# Reading a nanobody interface on TraK

A glutamate near the end of a helix stands out on the conjugal transfer protein TraK from Caballeronia: in the starting design, two loops of a nanobody (VHH) meet on it. The structures and binding outcomes that follow are all predictions drawn from modelled interfaces, not measurements.

Target sequence: MEKMSLSQRIAAQVLAESTGPSGAVNRATFLGIQSEVQRAIEEGWSILAIHRALQDSGVISFGYQAFRRYVKALIIDKNLAGIRTNQR

Starting nanobody: QVQLQESGGGLVQAGGSLRLSCAASGRGFLPVRMGWYRQAPGKERELVATITLYGITNYADSVRGRFTIARDNAKNTVYLQMNSLNPEDTAVYYCNALAINSDTLDLYNYWGQGTQVTVSS

Predicted starting complex, target first:
Amino acid sequence: MEKMSLSQRIAAQVLAESTGPSGAVNRATFLGIQSEVQRAIEEGWSILAIHRALQDSGVISFGYQAFRRYVKALIIDKNLAGIRTNQR
Amino acid sequence: QVQLQESGGGLVQAGGSLRLSCAASGRGFLPVRMGWYRQAPGKERELVATITLYGITNYADSVRGRFTIARDNAKNTVYLQMNSLNPEDTAVYYCNALAINSDTLDLYNYWGQGTQVTVSS
Repeated sequence: MEKMSLSQRIAAQVLAESTGPSGAVNRATFLGIQSEVQRAIEEGWSILAIHRALQDSGVISFGYQAFRRYVKALIIDKNLAGIRTNQR
Repeated sequence: QVQLQESGGGLVQAGGSLRLSCAASGRGFLPVRMGWYRQAPGKERELVATITLYGITNYADSVRGRFTIARDNAKNTVYLQMNSLNPEDTAVYYCNALAINSDTLDLYNYWGQGTQVTVSS
């Protein structure tokens, strides 16, 4: 059984309550599909194509600019920060 | 701008081993997939092996079990350990990185200049 991070636990609670601020709900929705987004990027799909597929299927409701911000903050910058820390 | 620096190529006898390395450098990019392709004279470039940021590997059938790909995410470096080499492995080996620009979020493929691997019988 994999331990959930504090951020993941907060996201799960926000989604379960459906009463948080719209930004918190959107972020929590993204965290729930982050692995799928990561895999799509690794396969070479553009961020725009990924957003269109997720929005068209009803998985997310928020627009492309919000999606880009989540991808950057939660996937790209997070991995870049890890690289910089290890490289000193 | 992303630069790929390859090393480790050379001449080796059949049955021998080589280890290729490729370091990606540059600011503001994240290599989400790295790998190796090869091109023998008169043939099209073909996939050898890839590895994703999270460690998922893919190998061409012709090298499976003989070659091992690994990456050091902290150094943005990918390695190809090549064992049980045969003359059919003779080719120019190219490092490839699929990298995302951290500002624009555009994905780009970057290629090294290639390193020659020659396997003598």

Numbering runs sequentially along each chain and follows no antibody scheme. The glutamate is the target's Glu42, touched by the binder's CDR1 and CDR2, while CDR3 reaches the adjoining loop and the helix bearing Arg68 and Lys72. Substitutions are always in the binder, and each variant is compared with the template, the best design so far.

## CDR3 and the surface around the target's Ile41

I100W replaces a CDR3 isoleucine that packs against the target's Ile47 and Ile76. The variant is predicted to lose much of its affinity. No reliable pose emerges, perhaps because the bulky indole cannot fit where the isoleucine sits.

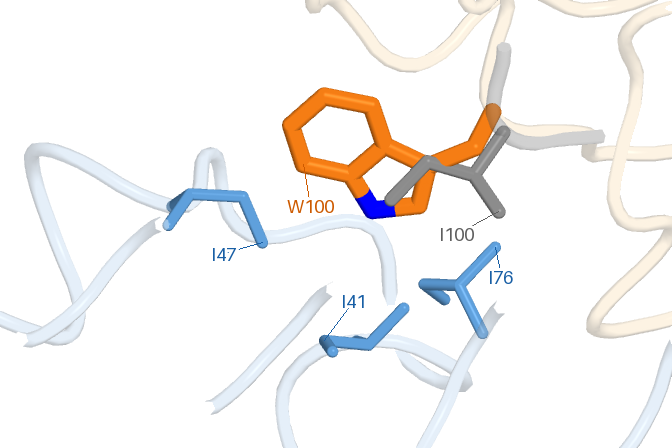
I100W, laid onto the earlier design's pose near the target's Ile41, Ile47 and Ile76, with the old side chain gray, the new one orange and target residues blue. Throughout, dashed lines are the polar contacts of just the one model drawn; the text follows the consensus of the predictions, so the two can differ.

L53I+L107Y changes a CDR2 leucine on the target's Asn79 and a CDR3 leucine on its Ile41 and Gly44. The pair stabilizes the modelled complex and becomes the template. Ile53 still touches Asn79, while Tyr107 extends the packing to Trp45 and hydrogen bonds to the backbone of Ile41 and Trp45. The binder's Thr52 also gains a hydrogen bond to Glu42. A ring tipped with a hydroxyl plausibly suits this mix of nonpolar surface and exposed backbone, though neither substitution is tested alone.

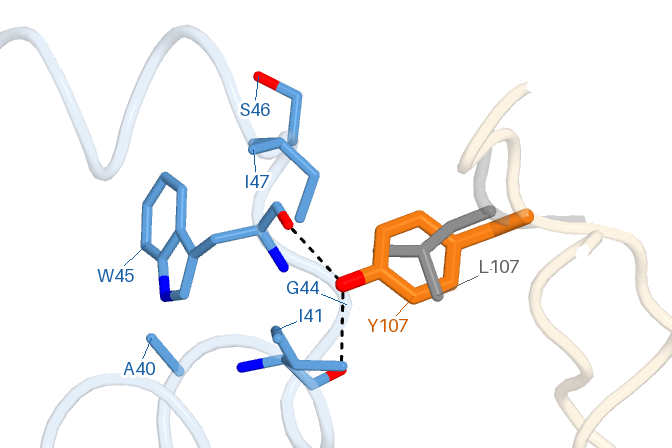
L107Y beside the target's Ile41, Gly44 and Trp45.

T52S+Y107G trims the CDR2 threonine bonded to the target's Glu42 and removes that tyrosine side chain. The model says the interface weakens sharply. Ser52 touches Glu42 without the hydrogen bond, Gly107 makes no lasting contact, and the binder's Asp103 loses its salt bridge to Lys72. Either substitution could contribute.

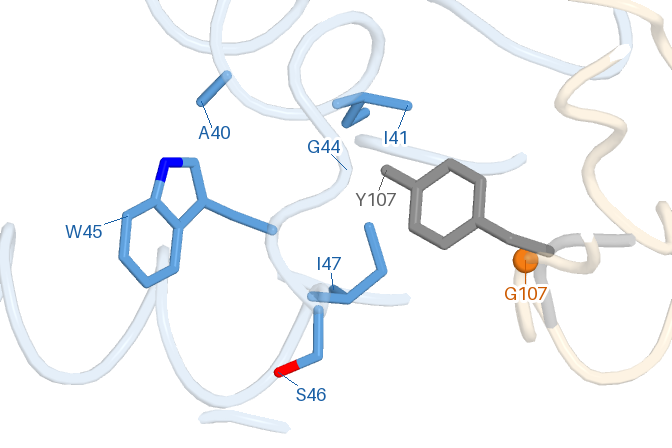
Y107G beside the target's Ile41, Gly44 and Trp45.

V32A+T104W alters a CDR1 valine packed on the target's Ile41 and Glu42, and a CDR3 threonine with a backbone hydrogen bond to its Arg68. Predicted affinity falls far below the template's. Without a dependable pose, lost packing cannot be told apart from added bulk.

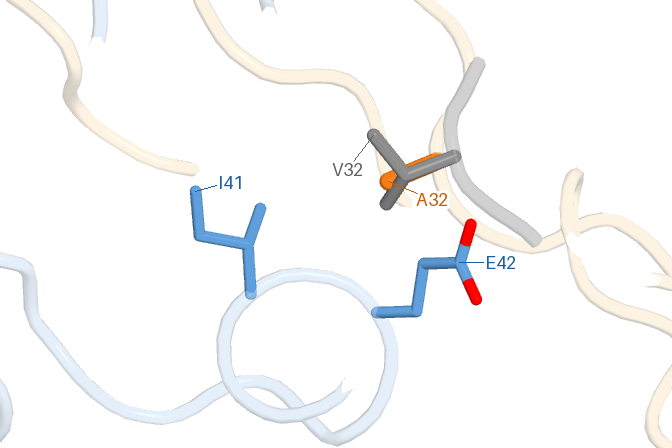
V32A with the target's Ile41 and Glu42.

## The rim at the target's Arg39 and Leu80

I56R changes a CDR2 isoleucine that only grazes the target's Arg39. Once it is introduced, the nanobody is expected to bind more tightly, and this variant becomes the template. Arg56 lies near the like charge of Arg39, and the binder's Tyr54 gains a backbone hydrogen bond to Glu42. Neighboring positive charges would normally repel, so the contacts explain the gain poorly.

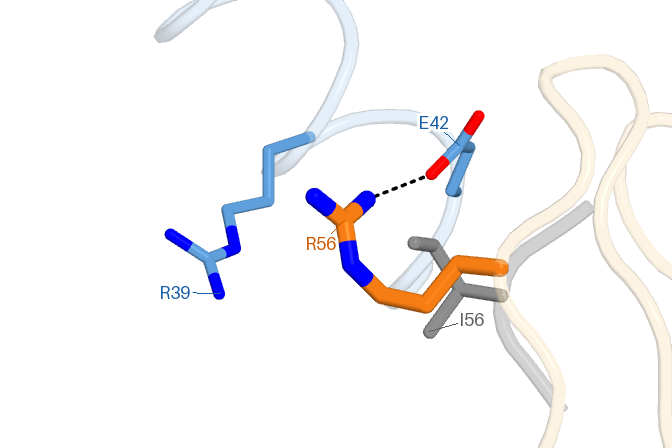
I56R near the target's Arg39 and Glu42.

L30V+L105F changes a CDR1 leucine on the target's Ile76, Asn79 and Leu80, and a CDR3 leucine on its Ile47 and Arg68. This variant loses affinity in the prediction. Phe105 additionally reaches Val71, Lys72 and Ile76, but Val30 lets go of Ile76, and the binder's Tyr54 and Thr104 lose their backbone hydrogen bonds. The broader packing apparently fails to offset these losses.

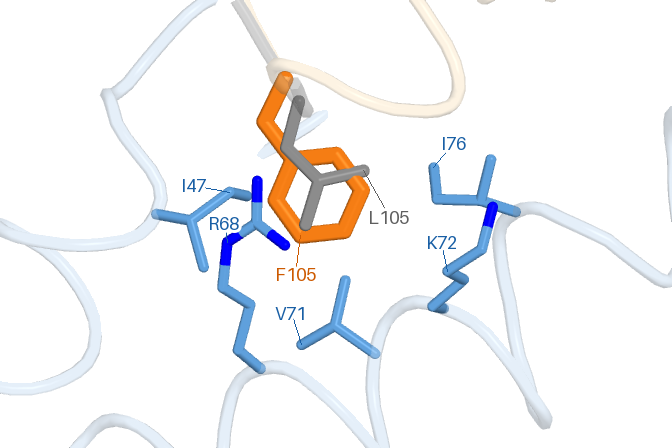
L105F among the target's Ile47, Arg68, Val71, Lys72 and Ile76.

V32L lengthens the valine resting on the target's Ile41 and Glu42. The outcome is a less stable modelled complex. Leu32 keeps Ile41 but loses Glu42, which suggests that shape matters here as well as hydrophobicity.

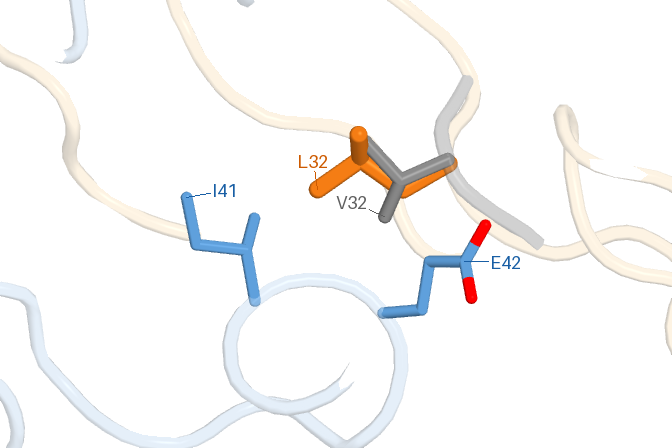
V32L with the target's Ile41 and Glu42.

L30Y puts an aromatic ring in place of the leucine on the target's Ile76, Asn79 and Leu80. According to the model, the interface is greatly weakened. No trustworthy pose is found; the rigid ring may be too large for this patch.

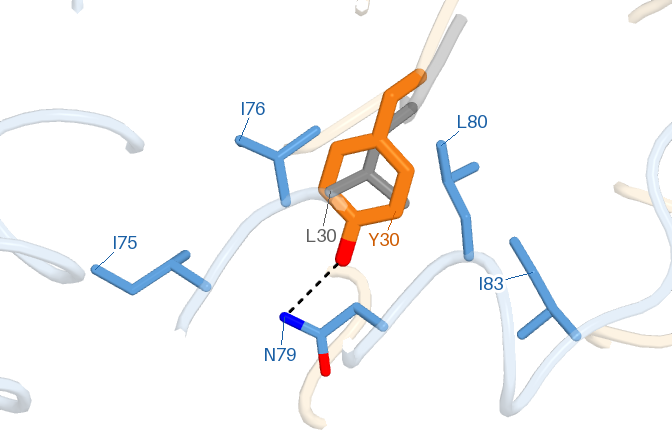
L30Y near the target's Ile76, Asn79 and Leu80.

## The flanks of the central helix

Y54Q+I100Y replaces the isoleucine on the target's Ile76 and a well-connected CDR2 tyrosine. That tyrosine hydrogen bonds to the target's Gln38 and Asn79, packs on Gln38 and Glu42, and bonds to Glu42 through its backbone. Predicted affinity declines steeply, and the pose is uncertain. A ring at position 100 would echo I100W, but the glutamine may share the responsibility.

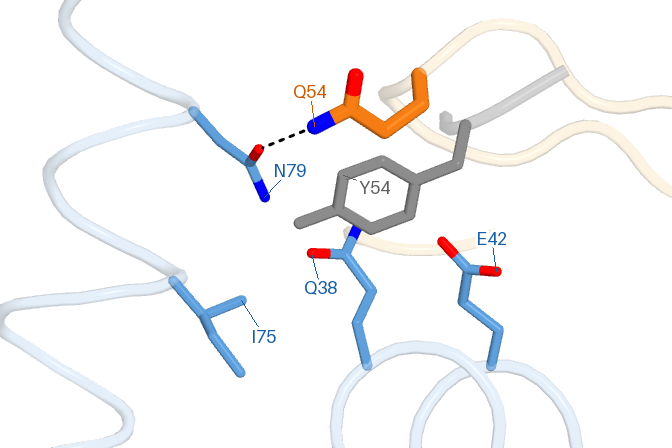
Y54Q near the target's Gln38, Glu42 and Asn79.

Y107K swaps out the tyrosine that covers the target's Ile41, Gly44 and Trp45. With it, the nanobody is predicted to become a far weaker binder. Lys107 still touches Gly44 and bonds to the Trp45 backbone, but loses Ile41 entirely, and the binder's Tyr54 and Asp103 lose backbone hydrogen bonds. A flexible, charged chain seems a poor stand-in for the flat ring.

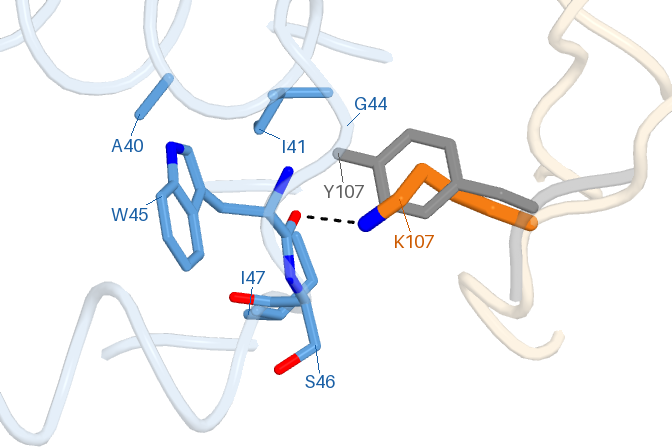
Y107K beside the target's Ile41, Gly44 and Trp45.

L98F+L105I changes two CDR3 leucines, the first skimming the target's Glu42 and Gly44, the second packed on its Ile47 and Arg68. The variant suffers a large loss of computed affinity. Phe98 packs on Gly44 and Ile105 adds Lys72 and Ile76, while the binder's Val32 slips off Glu42. These mostly added contacts do not account for so large a drop.

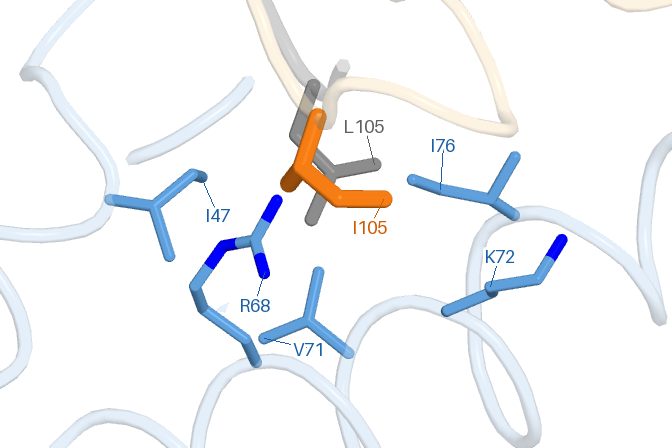
L105I among the target's Ile47, Arg68, Lys72 and Ile76.

Y54S shrinks the tyrosine that spans the target's Gln38, Glu42 and Asn79. It stabilizes the predicted complex and is carried forward as the template. Ser54 gives up Gln38 and Asn79 but hydrogen bonds to Glu42 through both backbone and side chain. A short hydroxyl well placed against the carboxylate may be worth more than the ring's wider reach.

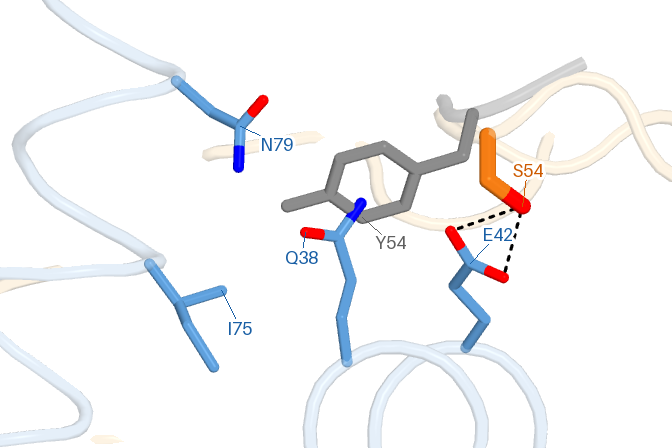
Y54S near the target's Gln38, Glu42 and Asn79.

R56D reverses the charge of an arginine that, in this template, packs on the target's Arg39 and forms a salt bridge with Glu42. The model leaves the interface about as strong as before, and Arg56 stays. Asp56 sits near the like charge of Glu42, while the binder's Ser54 gains a hydrogen bond to Gln38. With target charges of both signs nearby, neither sign may have a clear advantage.

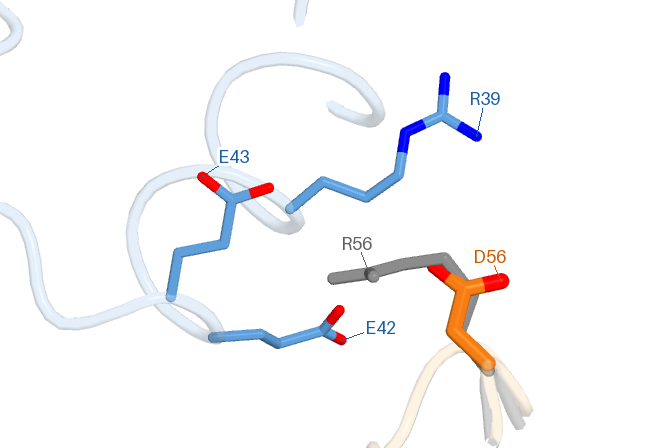
R56D near the target's Arg39, Glu42 and Glu43.

## The target's Ile41, Glu42 and adjoining loop

Y107V puts a small branched residue in place of the tyrosine bonded to the backbone of the target's Ile41 and Trp45. Expected affinity declines from the template's. Val107 holds no persistent contact, probably because it is too short and has no hydroxyl.

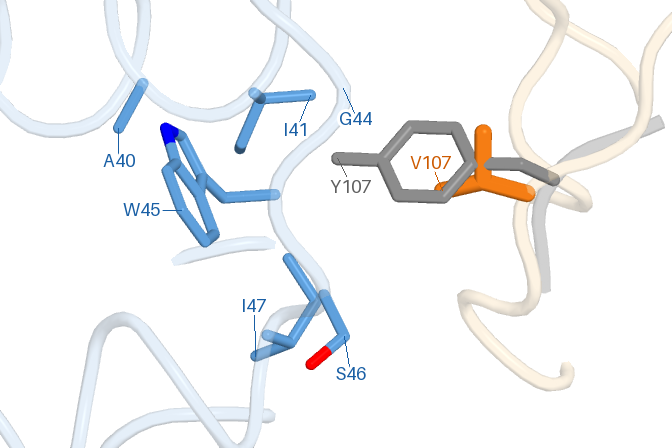
Y107V beside the target's Ile41, Gly44 and Trp45.

V32H+Y107S changes that same tyrosine and the valine on the target's Ile41 and Glu42. Together they make a much weaker binder in the model. His32 retains both of the valine's partners, whereas Ser107 makes no stable contact. A hydroxyl seems of little use without the ring to position it, although the histidine may also carry a cost.

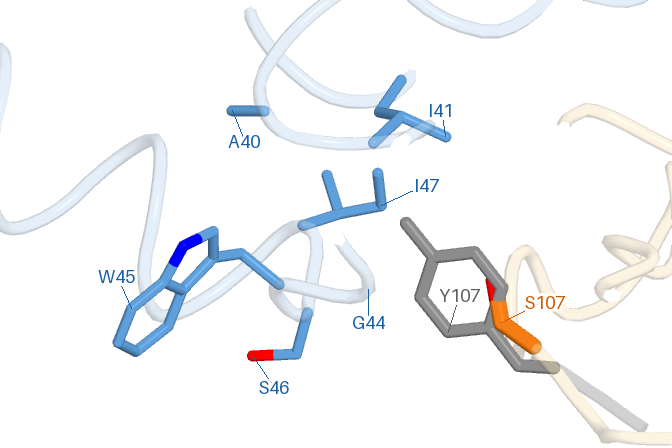
Y107S beside the target's Ile41, Gly44 and Trp45.

F29I+S54H replaces a CDR1 phenylalanine that brushes the target's Leu80 and the serine bonded to its Glu42. The variant is predicted to lose affinity. Ile29 remains marginal, and His54 keeps a side-chain hydrogen bond to Glu42 but not the backbone one. That loss is a plausible cause, though the pairing leaves it unproven.

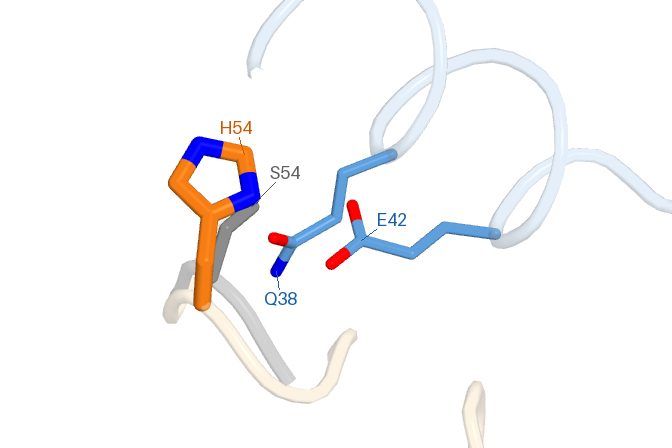
S54H near the target's Gln38 and Glu42.

V32K brings a positive charge to the valine's place on the target's Ile41 and Glu42. The modelled complex is severely destabilized. Lys32 forms no salt bridge with Glu42, instead packing on Ile41 and bonding to its backbone, while the binder's Tyr107 loses its own bond to that backbone. The lysine may be competing with the tyrosine.

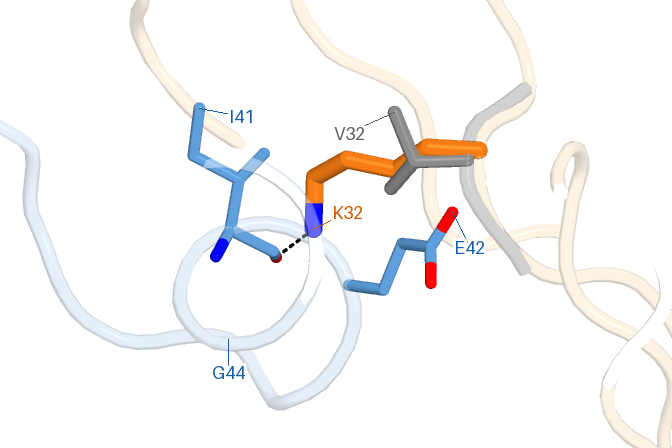
V32K with the target's Ile41, Glu42 and Gly44.

S54R lengthens the serine that hydrogen bonds to the target's Glu42. The model says this weakens the interface. Arg54 leaves Glu42, bonding to the target's Ser35 and packing on Ser35 and Gln38, and the binder's Ile53 also loses touch with Glu42. The long side chain appears to overshoot the carboxylate.

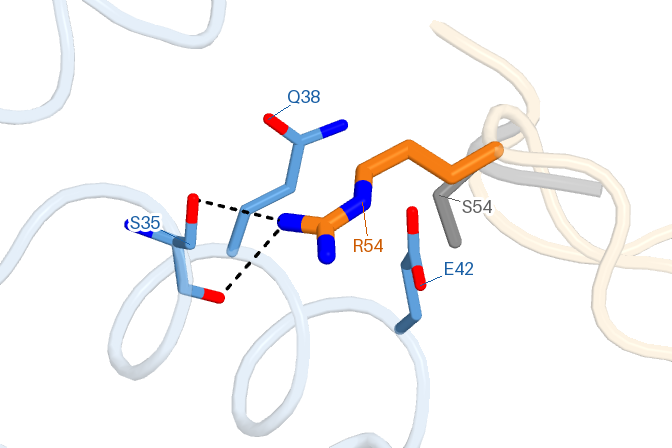
S54R near the target's Ser35, Gln38 and Glu42.

V32T+I100T introduces hydroxyls at the valine on the target's Ile41 and Glu42 and the isoleucine on its Ile76. Predicted affinity drops below the template's. Thr100 still touches Ile76, but Thr32 loses Ile41, and the binder's Tyr107 loses its bond to the Ile41 backbone despite new packing on Ser46 and Ile47. Added polarity probably suits these nonpolar contacts poorly, though the two effects are not separated.

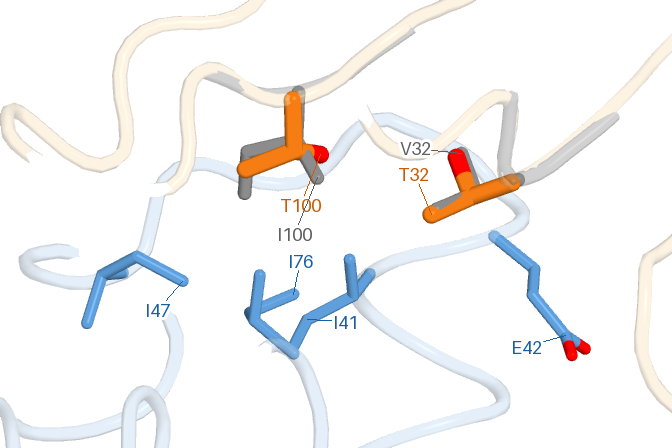
V32T+I100T near the target's Ile41, Glu42, Ile47 and Ile76.

## The whole interface

The best design carries L53I+Y54S+I56R+L107Y. It is predicted to bind far better than the starting nanobody, with a confidently modelled interface.

Final nanobody: QVQLQESGGGLVQAGGSLRLSCAASGRGFLPVRMGWYRQAPGKERELVATITISGRTNYADSVRGRFTIARDNAKNTVYLQMNSLNPEDTAVYYCNALAINSDTLDYYNYWGQGTQVTVSS

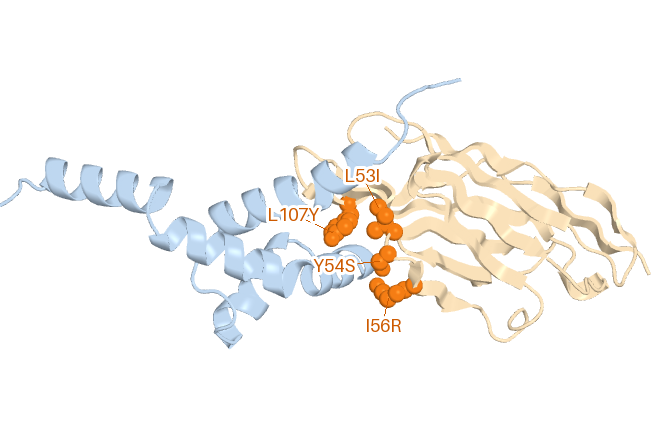
The final complex, with the target pale blue, the binder pale orange and side chains that differ from the start as orange spheres.

The predictions favor a binder that surrounds the target's Glu42 with short hydrogen-bonding residues, Thr52 and Ser54, alongside Arg33, which bonds to its backbone. They favor tyrosine at binder position 107, covering the target's Ile41, Gly44 and Trp45 and bonding to the backbone there. Compact aliphatic residues fare best on the nonpolar surfaces: Val32 on the target's Ile41, Leu30 on Ile76 and Leu80, Ile100 on Ile76, and Leu105 on Ile47. Binder residues 102 to 104 add polar contacts to the target's Arg68 and Lys72, and position 56 accepts either charge.

The same predictions argue against large rings at positions 30 and 100, longer or charged side chains at 32, bulky ones at 54, and small or flexible replacements for Tyr107. On this target, extra contacts or a seemingly complementary charge appear less valuable than a close fit around Ile41 and Glu42.